Engineer: The target is a HEAT repeat-containing protein from Flavobacteriaceae.

Target sequence: MNNLNLDNILSNRLDKDFLIQLFQEQKEVHTAAIQVALSNKQPQAWRATWILTHCTSKNDSRIIPYISNFIEKIPKQKDGQQRETIKILDKMKLNDEQEGKLFDICMSIWENLAKAPAVRYLAFKFIHKTCQKYPELSGEMSFISQDQYLETLSPGIQKNVKKIIKTGK

Starting minibinder: MKKKKIKLIFELLRKLLKRPGKREFKRIVREAHEVVKEIKGDEEVAKELRKELKKFLKSIDPKFHSVRYVVAVLIKKAKE

Predicted complex (target, then binder):
């Protein structure tokens, strides 16, 4: 499938299960979708990122060369695409530089009370995972757990965040 | 001397708190990691470094998330 055909498919609302299967079965289509996800063309970039979330395996070799590119694009993306990009990156093993950049981005997303609760929640989970890896970052856990950051979450997400804070899981 | 290496690491870390640009931040972080790599084979120096890094981390304003992350990584690297 060439780039023109993929662009048309991603421009239209299509059967989710069909697209996921197509991307899983054809390496060339999966790789082309990465290039679309990293482009500035909307809604195609957002839709490509969403499909990749469903098609990307743990530490997916097709994503590895592009990890830094995905991280660097996050600040320029709208909430929905940011959410899906973080989901992709959460499946990947990150080196220290990549992890540190994503950690800082996630802190910024979480701190911005105007951002959608769903993307703030994914940012919170990444911060929490990183703080479990580095116990000396307990200050960051205390910082993000302050009431002012929880109050704007939707009720379901707020309940999940409070559970994580209470149990450390 | 052992103390010269520890002093150098903290000079580098204090530069990060001055909010350098992206490239300079990255360069300073890489240099700090190289110095830690040079001394981690000396258990007494590494133990002293970890102690001082933990103390430094507590003193950093929590909003310096990137710097606090760097220090946490260096503590772990000095232990390994």
């Amino acid at each position: 499938m060439n780039n023109l055909n993929l662009d048309n498919i991603l421009s239209n609302r299509l059967d989710k299960d069909f697209l996921i299967q197509l991307f899983q079965e054809q390496k060339e289509v999966h790789t082309a979708a990465i290039q679309v996800a990293l482009s500035n063309k909307q809604p195609q970039a957002w839709r490509a990122t969403w499909i990749l979330t469903h098609c990307t395996s743990k530490n997916d070799s097709r994503i590895i060369p592009y990890i830094s590119n995905f991280i660097e694009k996050i600040p320029k993306q709208k909430d929905g695409q940011q959410r899906e990009t973080i989901k992709i990156l959460d499946k990947m093993k990150l080196n220290d530089e990549q992890e540190g950049k994503l950690f800082d981005i996630c802190m910024s997303i979480w701190e911005n009370l105007a951002k959608a609760p769903a993307v703030r929640y994914l940012a919170f989970k990444f911060i929490h995972k990183t703080c479990q890896k580095y116990p000396e970052l307990s200050g960051e856990m205390s910082f993000i757990s302050q009431d002012q950051y929880l109050e704007t979450l939707s009720p379901g997400i707020q309940k999940n965040v409070k559970k994580i804070i209470k149990t450390g899981k | 001397m052992k103390k010269k290496k520890i002093k150098l690491i903290f000079e580098l870390l204090r530069k990060l708190l001055k909010r350098p640009g992206k490239r300079e931040f990255k360069r300073i972080v890489r240099e700090a990691h190289e110095v830690v790599k040079e001394i981690k084979g000396d258990e007494e120096v590494a133990k002293e470094l970890r102690k001082e890094l933990k103390k430094f981390l507590k003193s950093i304003d929590p909003k310096f998330h990137s710097v606090r992350y760097v220090v946490a990584v260096l503590i772990k690297k000095a232990k390994e």

Analyst: Every structure and outcome here comes from computational prediction, not from measurement.

Engineer: The first trial makes Tyr69→His, Val73→Phe and Lys76→Ala in the binder. Say whether that hurts or helps binding.

Analyst: It hurts predicted binding badly. All three original residues sit on helix 4 against target Tyr134. Binder Tyr69 also lies against target Gly100, Phe103 and Thr130, and hydrogen-bonds to Glu99 and the Asp96 backbone. The variant cannot be placed reliably, and no single substitution can be blamed. The starting design remains the running best.

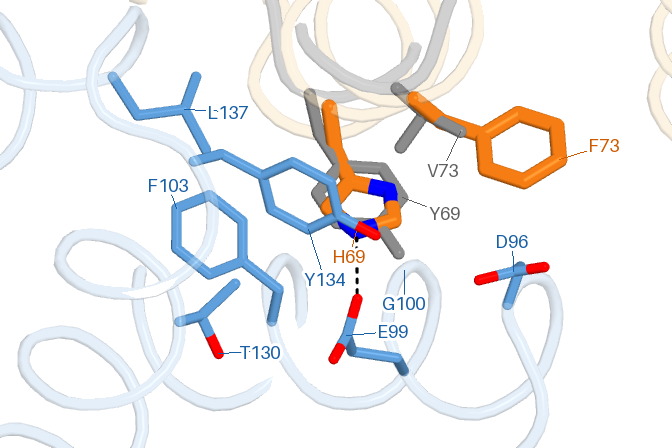
Tyr69→His and Val73→Phe near target Asp96, Glu99, Phe103 and Tyr134, with old side chains gray, new ones orange and target residues blue. Throughout, dashed lines are the polar contacts of just the one model drawn; the text counts only contacts that most of the models share.

Engineer: Can you tell me whether Tyr69→Ile alone improves or worsens binding?

Analyst: It worsens it sharply in the prediction. Isoleucine still meets target Gly100, Phe103 and Tyr134, but loses Thr130 and the hydrogen bonds to Asp96 and Glu99. Binder Lys26 also switches its salt bridge from target Glu97 to Glu72. A short, branched hydrocarbon apparently cannot replace the long ring and its polar tip.

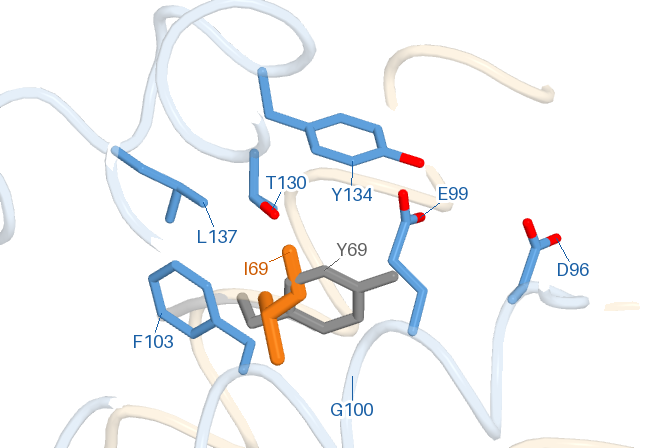
Tyr69→Ile among target Glu99, Gly100, Phe103 and Tyr134.

Engineer: Is His65→Tyr with Tyr69→Glu a gain or a loss, in your view?

Analyst: A large predicted loss, with no dependable placement of the binder. Its His65, on helix 4, normally rests on target Met107 and Phe143 and hydrogen-bonds to Glu111. Glutamate at 69 would probably suit its acidic and aromatic surroundings poorly, though the two effects cannot be separated.

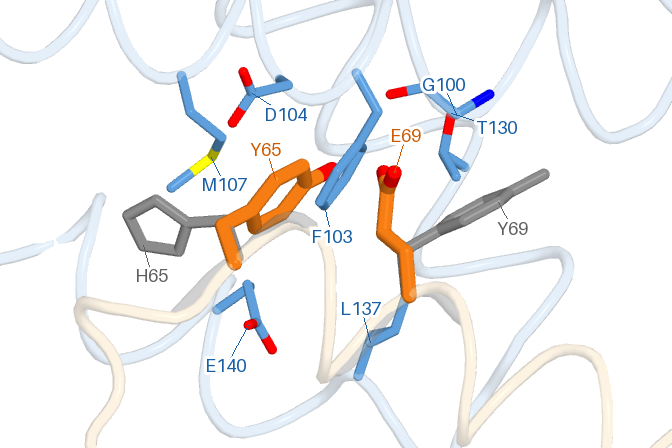
His65→Tyr and Tyr69→Glu, overlaid on the earlier pose, near target Phe103, Asp104, Met107 and Glu140.

Engineer: Say whether Lys26→Arg with Ile75→Arg hurts or helps.

Analyst: It hurts modelled binding. On binder helix 2, Arg26 keeps the salt bridge to target Glu97 but loses lysine's packing there. On helix 4, Arg75 exchanges isoleucine's packing against target Glu136 for a salt bridge. The added charge pair may not repay the lost close contact.

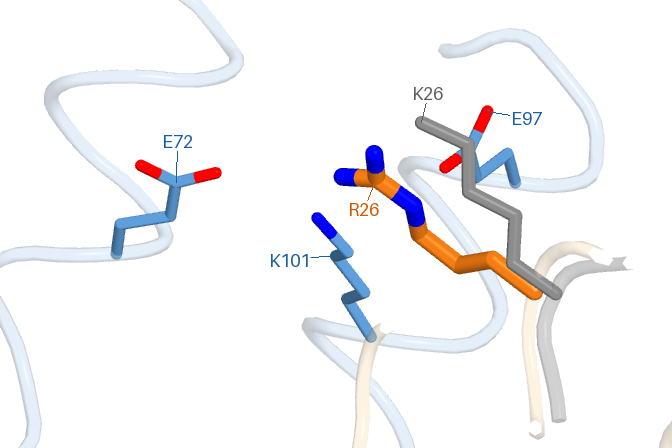
Lys26→Arg near target Glu72, Glu97 and Lys101.

Engineer: Do Pro62→Ala, Ser66→Lys and Tyr69→Leu improve or worsen binding?

Analyst: They are predicted to worsen it. Binder loop position 62 only grazes target Glu140 either way, and Lys66 replaces serine's hydrogen bond to target Asp104 with packing. Leu69 reaches target Phe103 and Tyr134 but lacks tyrosine's hydrogen bonds, a likely cost given the isoleucine result.

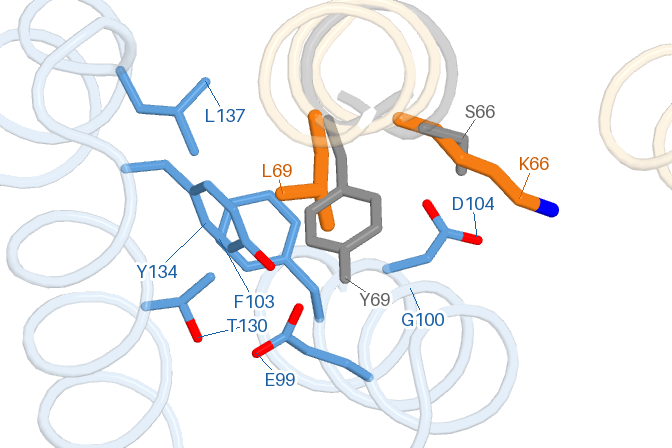
Tyr69→Leu and Ser66→Lys beside target Phe103, Asp104 and Tyr134.

Engineer: Is Ser66→Arg a gain or a loss?

Analyst: A large computed gain. This helix 4 position gives up its hydrogen bond to target Asp104 and instead packs against both Asp104 and Lys101, despite the latter's like charge. Neighbouring binder His65 adds contact with target Phe103 and Glu140, including a hydrogen bond to Glu140. Arginine's reach seems to seat this end of the helix better. This becomes the running best.

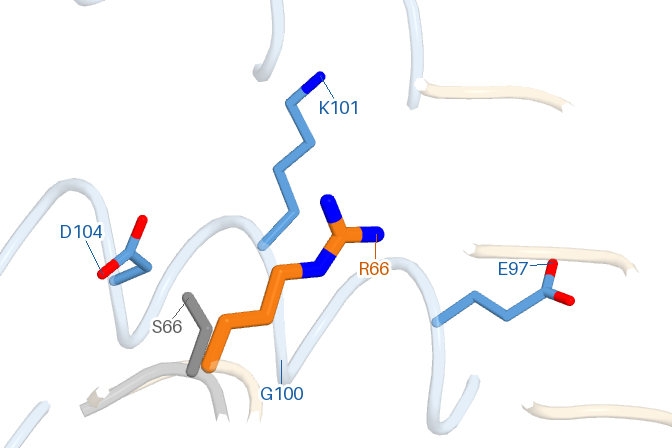
Ser66→Arg with target Glu97, Gly100, Lys101 and Asp104.

Engineer: Say whether adding Val36→Leu, Lys54→Arg and Pro62→Ile hurts or helps.

Analyst: It helps, by the prediction. Binder Ile62 covers target Gly139, Glu140 and Phe143, where proline hardly made contact, and adjacent binder Lys63 settles against Phe143. On helix 3, Arg54 turns a glancing touch on target Glu136 into packing and a salt bridge. Position 36, on helix 2, has no stable partner either way. The fuller loop packing plausibly contributes, but is not isolated. All three substitutions carry forward.

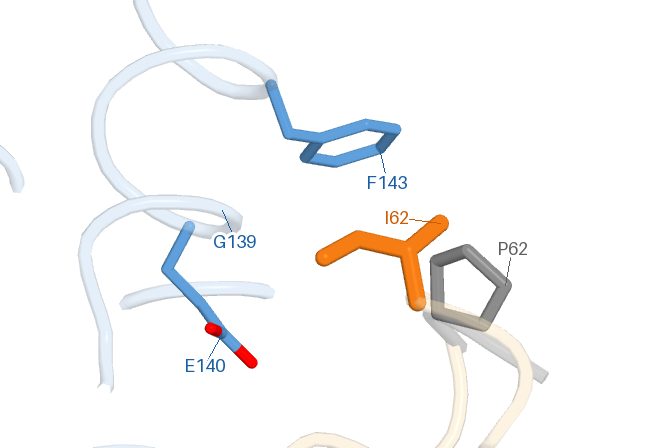
Pro62→Ile beside target Gly139, Glu140 and Phe143.

Engineer: Can you tell me whether Arg23→Glu improves or worsens binding?

Analyst: Neither; the prediction looks neutral. This helix 2 position makes no lasting target contact with either charge, which probably explains the tolerance. The substitution is not kept.

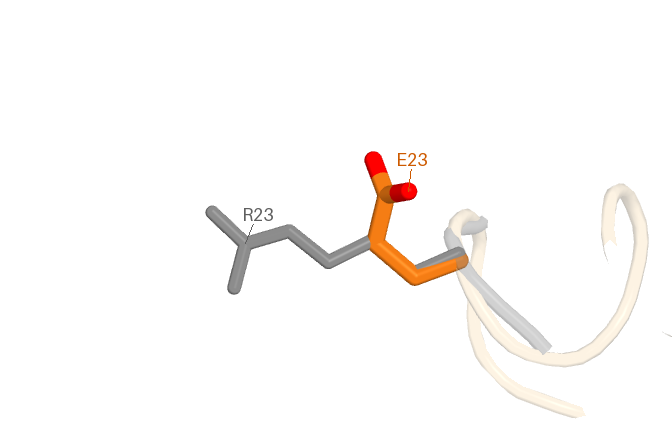
Arg23→Glu, with no target residue near enough to draw.

Engineer: Are Leu57→Lys, Arg66→Tyr and Lys77→Arg a gain or a loss?

Analyst: A heavy loss in modelled binding. Binder position 57, on helix 3, stops packing against target Glu136, as does Arg54, and binder Lys26 lets go of target Glu97. Tyr66 still meets target Lys101 and Asp104, and Arg77 preserves the salt bridge to target Asp96. Losing leucine's nonpolar contact may matter, but the other substitutions could share the blame.

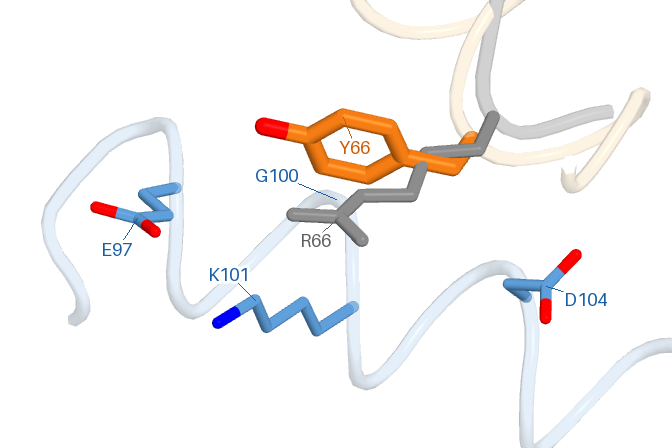
Arg66→Tyr near target Gly100, Lys101 and Asp104.

Engineer: Say whether Arg54→Asp hurts or helps.

Analyst: Neither, as computed. Aspartate loses both the packing and the salt bridge with target Glu136, so these look dispensable. That suggests the earlier gain owed more to binder Ile62 than to Arg54. The running best retains arginine.

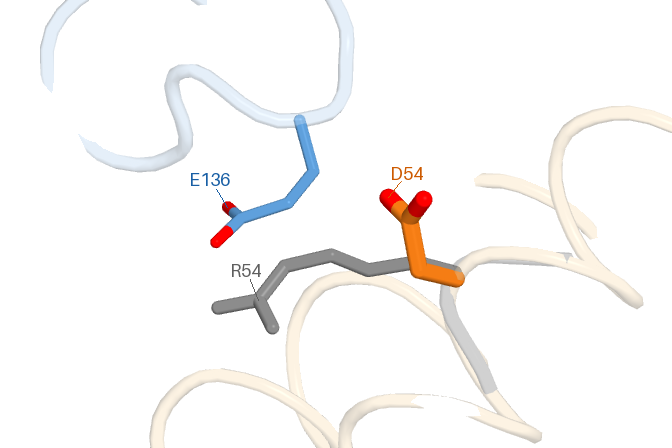
Arg54→Asp and target Glu136.

Engineer: Do His65→Trp, Arg68→Tyr and Ile75→Lys improve or worsen binding?

Analyst: They worsen predicted binding greatly, and no trustworthy pose emerges. On helix 4, they remove the histidine that hydrogen-bonds to target Glu111 and Glu140, the arginine that pairs with Glu140, and the isoleucine that rests on Glu136. Tryptophan may be too bulky, but there are no new contacts to judge by.

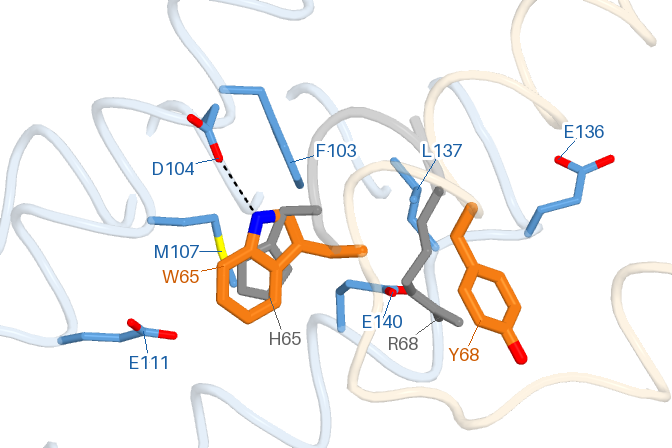
His65→Trp and Arg68→Tyr near target Phe103, Met107, Glu111 and Glu140.

Engineer: Is Leu57→Asn with Ile62→Asn a gain or a loss?

Analyst: A large loss is expected. Neither asparagine holds a steady contact, whereas leucine lay against target Glu136 and isoleucine against Gly139, Glu140 and Phe143. Binder Arg19 now reaches target Glu140 and Phe143, while binder Lys26 leaves target Glu97. Small polar side chains seem unable to supply the same packing, allowing the binder to shift.

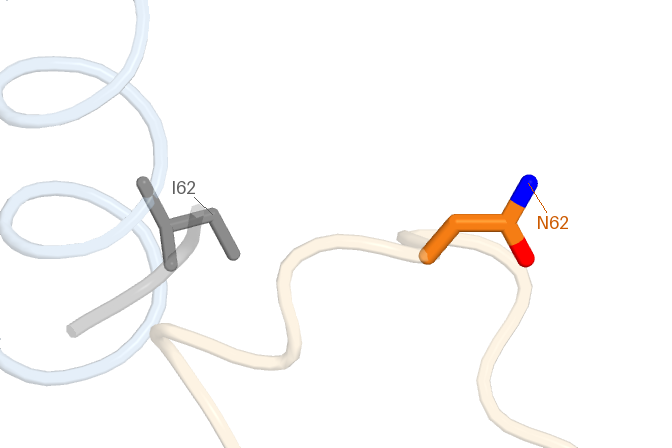
Ile62→Asn, with the old binder overlaid on the new pose and no target residue close enough to draw.

Engineer: Say whether Lys or Arg suits the binder in the next trial: do Arg54→Lys, Ile62→Arg and Tyr69→Phe hurt or help?

Analyst: They hurt in the prediction. Binder Phe69 preserves the ring's packing but, lacking the hydroxyl, loses the hydrogen bonds to target Asp96 and Glu99. Arg62 retains only target Phe143, and Lys54 touches target Glu136 without a salt bridge. Since position 54 tolerates aspartate, the missing hydroxyl and reduced loop contact are the likelier causes.

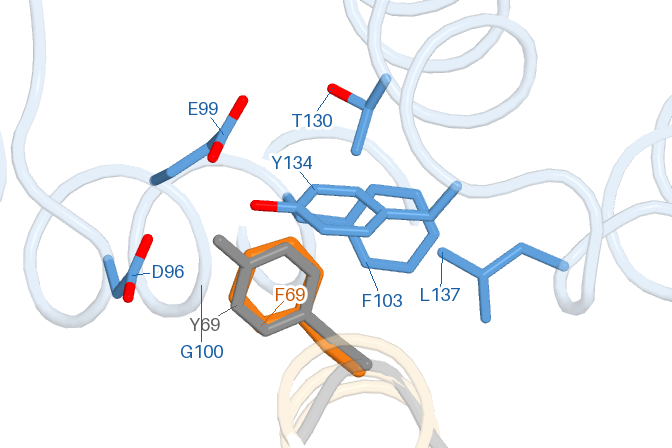
Tyr69→Phe among target Asp96, Glu99, Phe103 and Tyr134.

Engineer: Does Lys3→Arg improve or worsen binding?

Analyst: Neither; it is modelled as neutral. This helix 1 position engages the target in neither form. Binder His65 loses its hydrogen bond to target Glu140, apparently at little cost. The running best is unchanged.

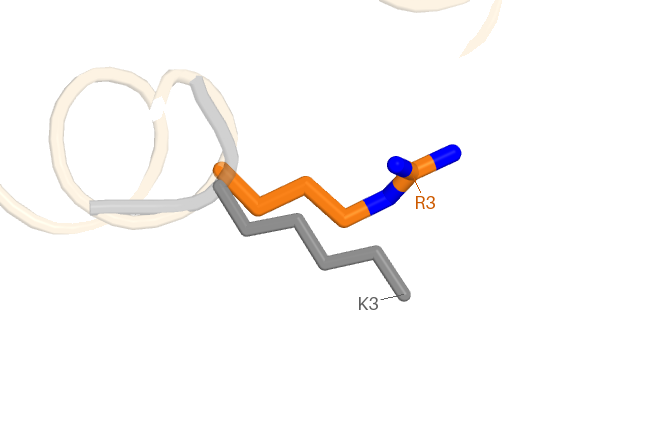
Lys3→Arg, with no target residue within drawing range.

Engineer: Is Lys76→Glu a gain or a loss?

Analyst: Seemingly neither; a predicted wash. Glutamate loses the hydrogen bond to the backbone of target Lys133 but still leans on Tyr134. Both side chains have a hydrocarbon stem, which may matter more here than the terminal charge. Lysine stays.

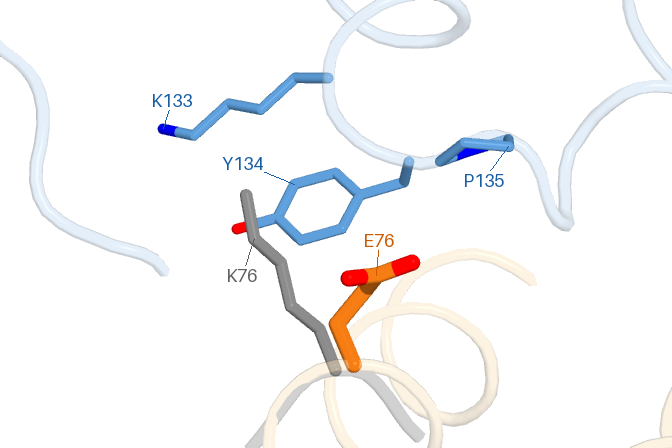
Lys76→Glu beside target Lys133, Tyr134 and Pro135.

Engineer: Say whether Arg54→His, Tyr69→Leu and Lys77→Asn hurt or help.

Analyst: They hurt computed binding severely. Binder Leu69 contacts target Phe103, Thr130 and Tyr134 without tyrosine's hydrogen bonds. Asn77 and His54 merely brush target Asp96 and Glu136, respectively, where there were salt bridges. Releasing Asp96 from both binder positions 69 and 77 may compound the loss of the ring.

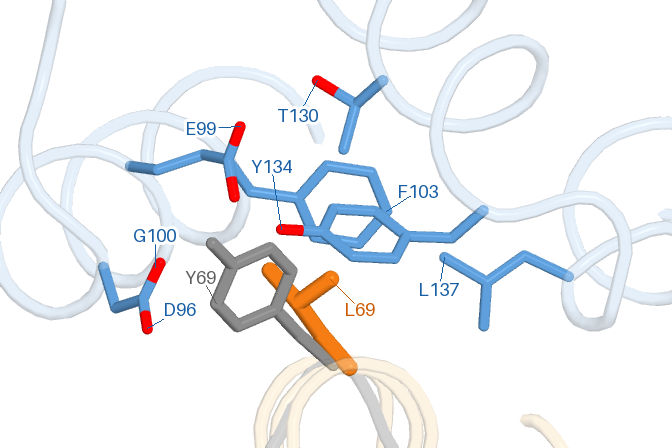
Tyr69→Leu with target Asp96, Phe103, Thr130 and Tyr134.

Engineer: Can you tell me whether Lys22→Glu with Lys26→Leu improves or worsens binding?

Analyst: It improves predicted binding. On binder helix 2, position 22 had no regular partner, and glutamate now packs and forms a salt bridge with target Lys101. Leu26 keeps the packing against target Glu97 while binder Arg30 takes over the salt bridge. Together, the substitutions probably make this face a better charge match for Lys101. Both join the running best.

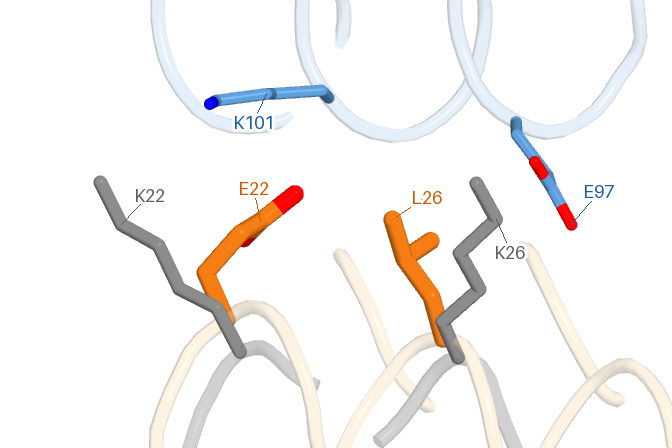
Lys22→Glu and Lys26→Leu near target Glu97 and Lys101.

Engineer: Are Glu22→Arg, Leu57→Gln and Lys76→Gly a gain or a loss?

Analyst: A large predicted loss. Binder Arg22 finds a salt bridge with target Glu72 but puts positive charge beside Lys101. Gly76 loses contact with target Tyr134, and glycine tends to weaken helices. Gln57 still touches target Glu136 and adds a hydrogen bond to its backbone. Repulsion and lost packing are both plausible causes. None of these substitutions is kept.

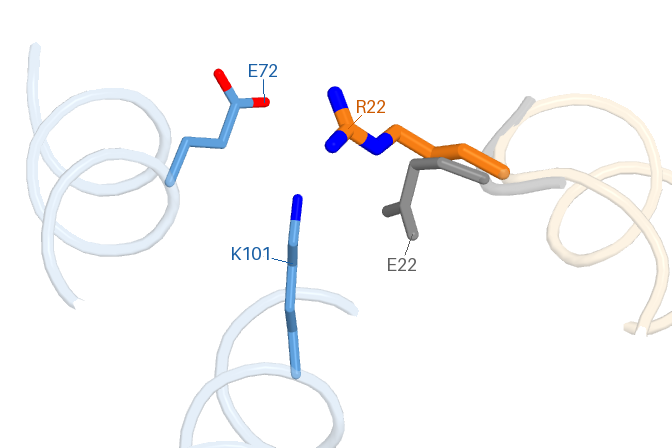
Glu22→Arg near target Glu72 and Lys101.

Engineer: Which design is best overall?

Analyst: The one carrying Lys22→Glu, Lys26→Leu, Val36→Leu, Lys54→Arg, Pro62→Ile and Ser66→Arg. It is predicted to bind far better than the start, with a confidently modelled interface.

Final sequence: MKKKKIKLIFELLRKLLKRPGEREFLRIVREAHEVLKEIKGDEEVAKELRKELRKFLKSIDIKFHRVRYVVAVLIKKAKE

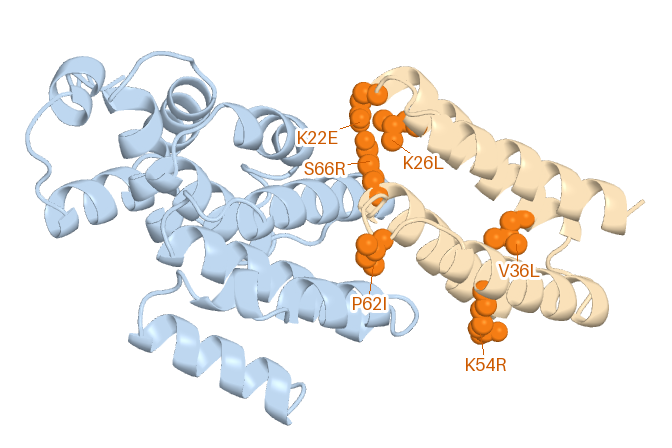
The whole final complex, with the target pale blue, the binder pale orange and side chains that differ from the start as orange spheres.

Engineer: What does this target want from a binder?

Analyst: The predictions favor close packing on a largely acidic surface with aromatic patches, carried mainly by binder helix 4. They favor tyrosine at 69, with its ring against target Phe103 and Tyr134 and its hydroxyl reaching Asp96 and Glu99, and arginine at 66, across target Lys101 and Asp104. Binder His65, Arg68 and Lys77 supply polar partners for target acids, while Ala72, Val73 and Ile75 add nonpolar packing, though none of these is tested alone.

Around that helix, combined substitutions point to hydrophobic side chains at 57 and 62, facing target Glu136 and Phe143, and to glutamate at 22 with leucine at 26, facing target Lys101 and Glu97. Binder positions 23, 54 and 76 each tolerate charge reversal.

The predictions argue against replacing Tyr69 and, less directly, against polar residues at 57 or 62, positive charge at 22 and glycine at 76. Although the target site is acidic, they give no support to trading close packing for another salt bridge.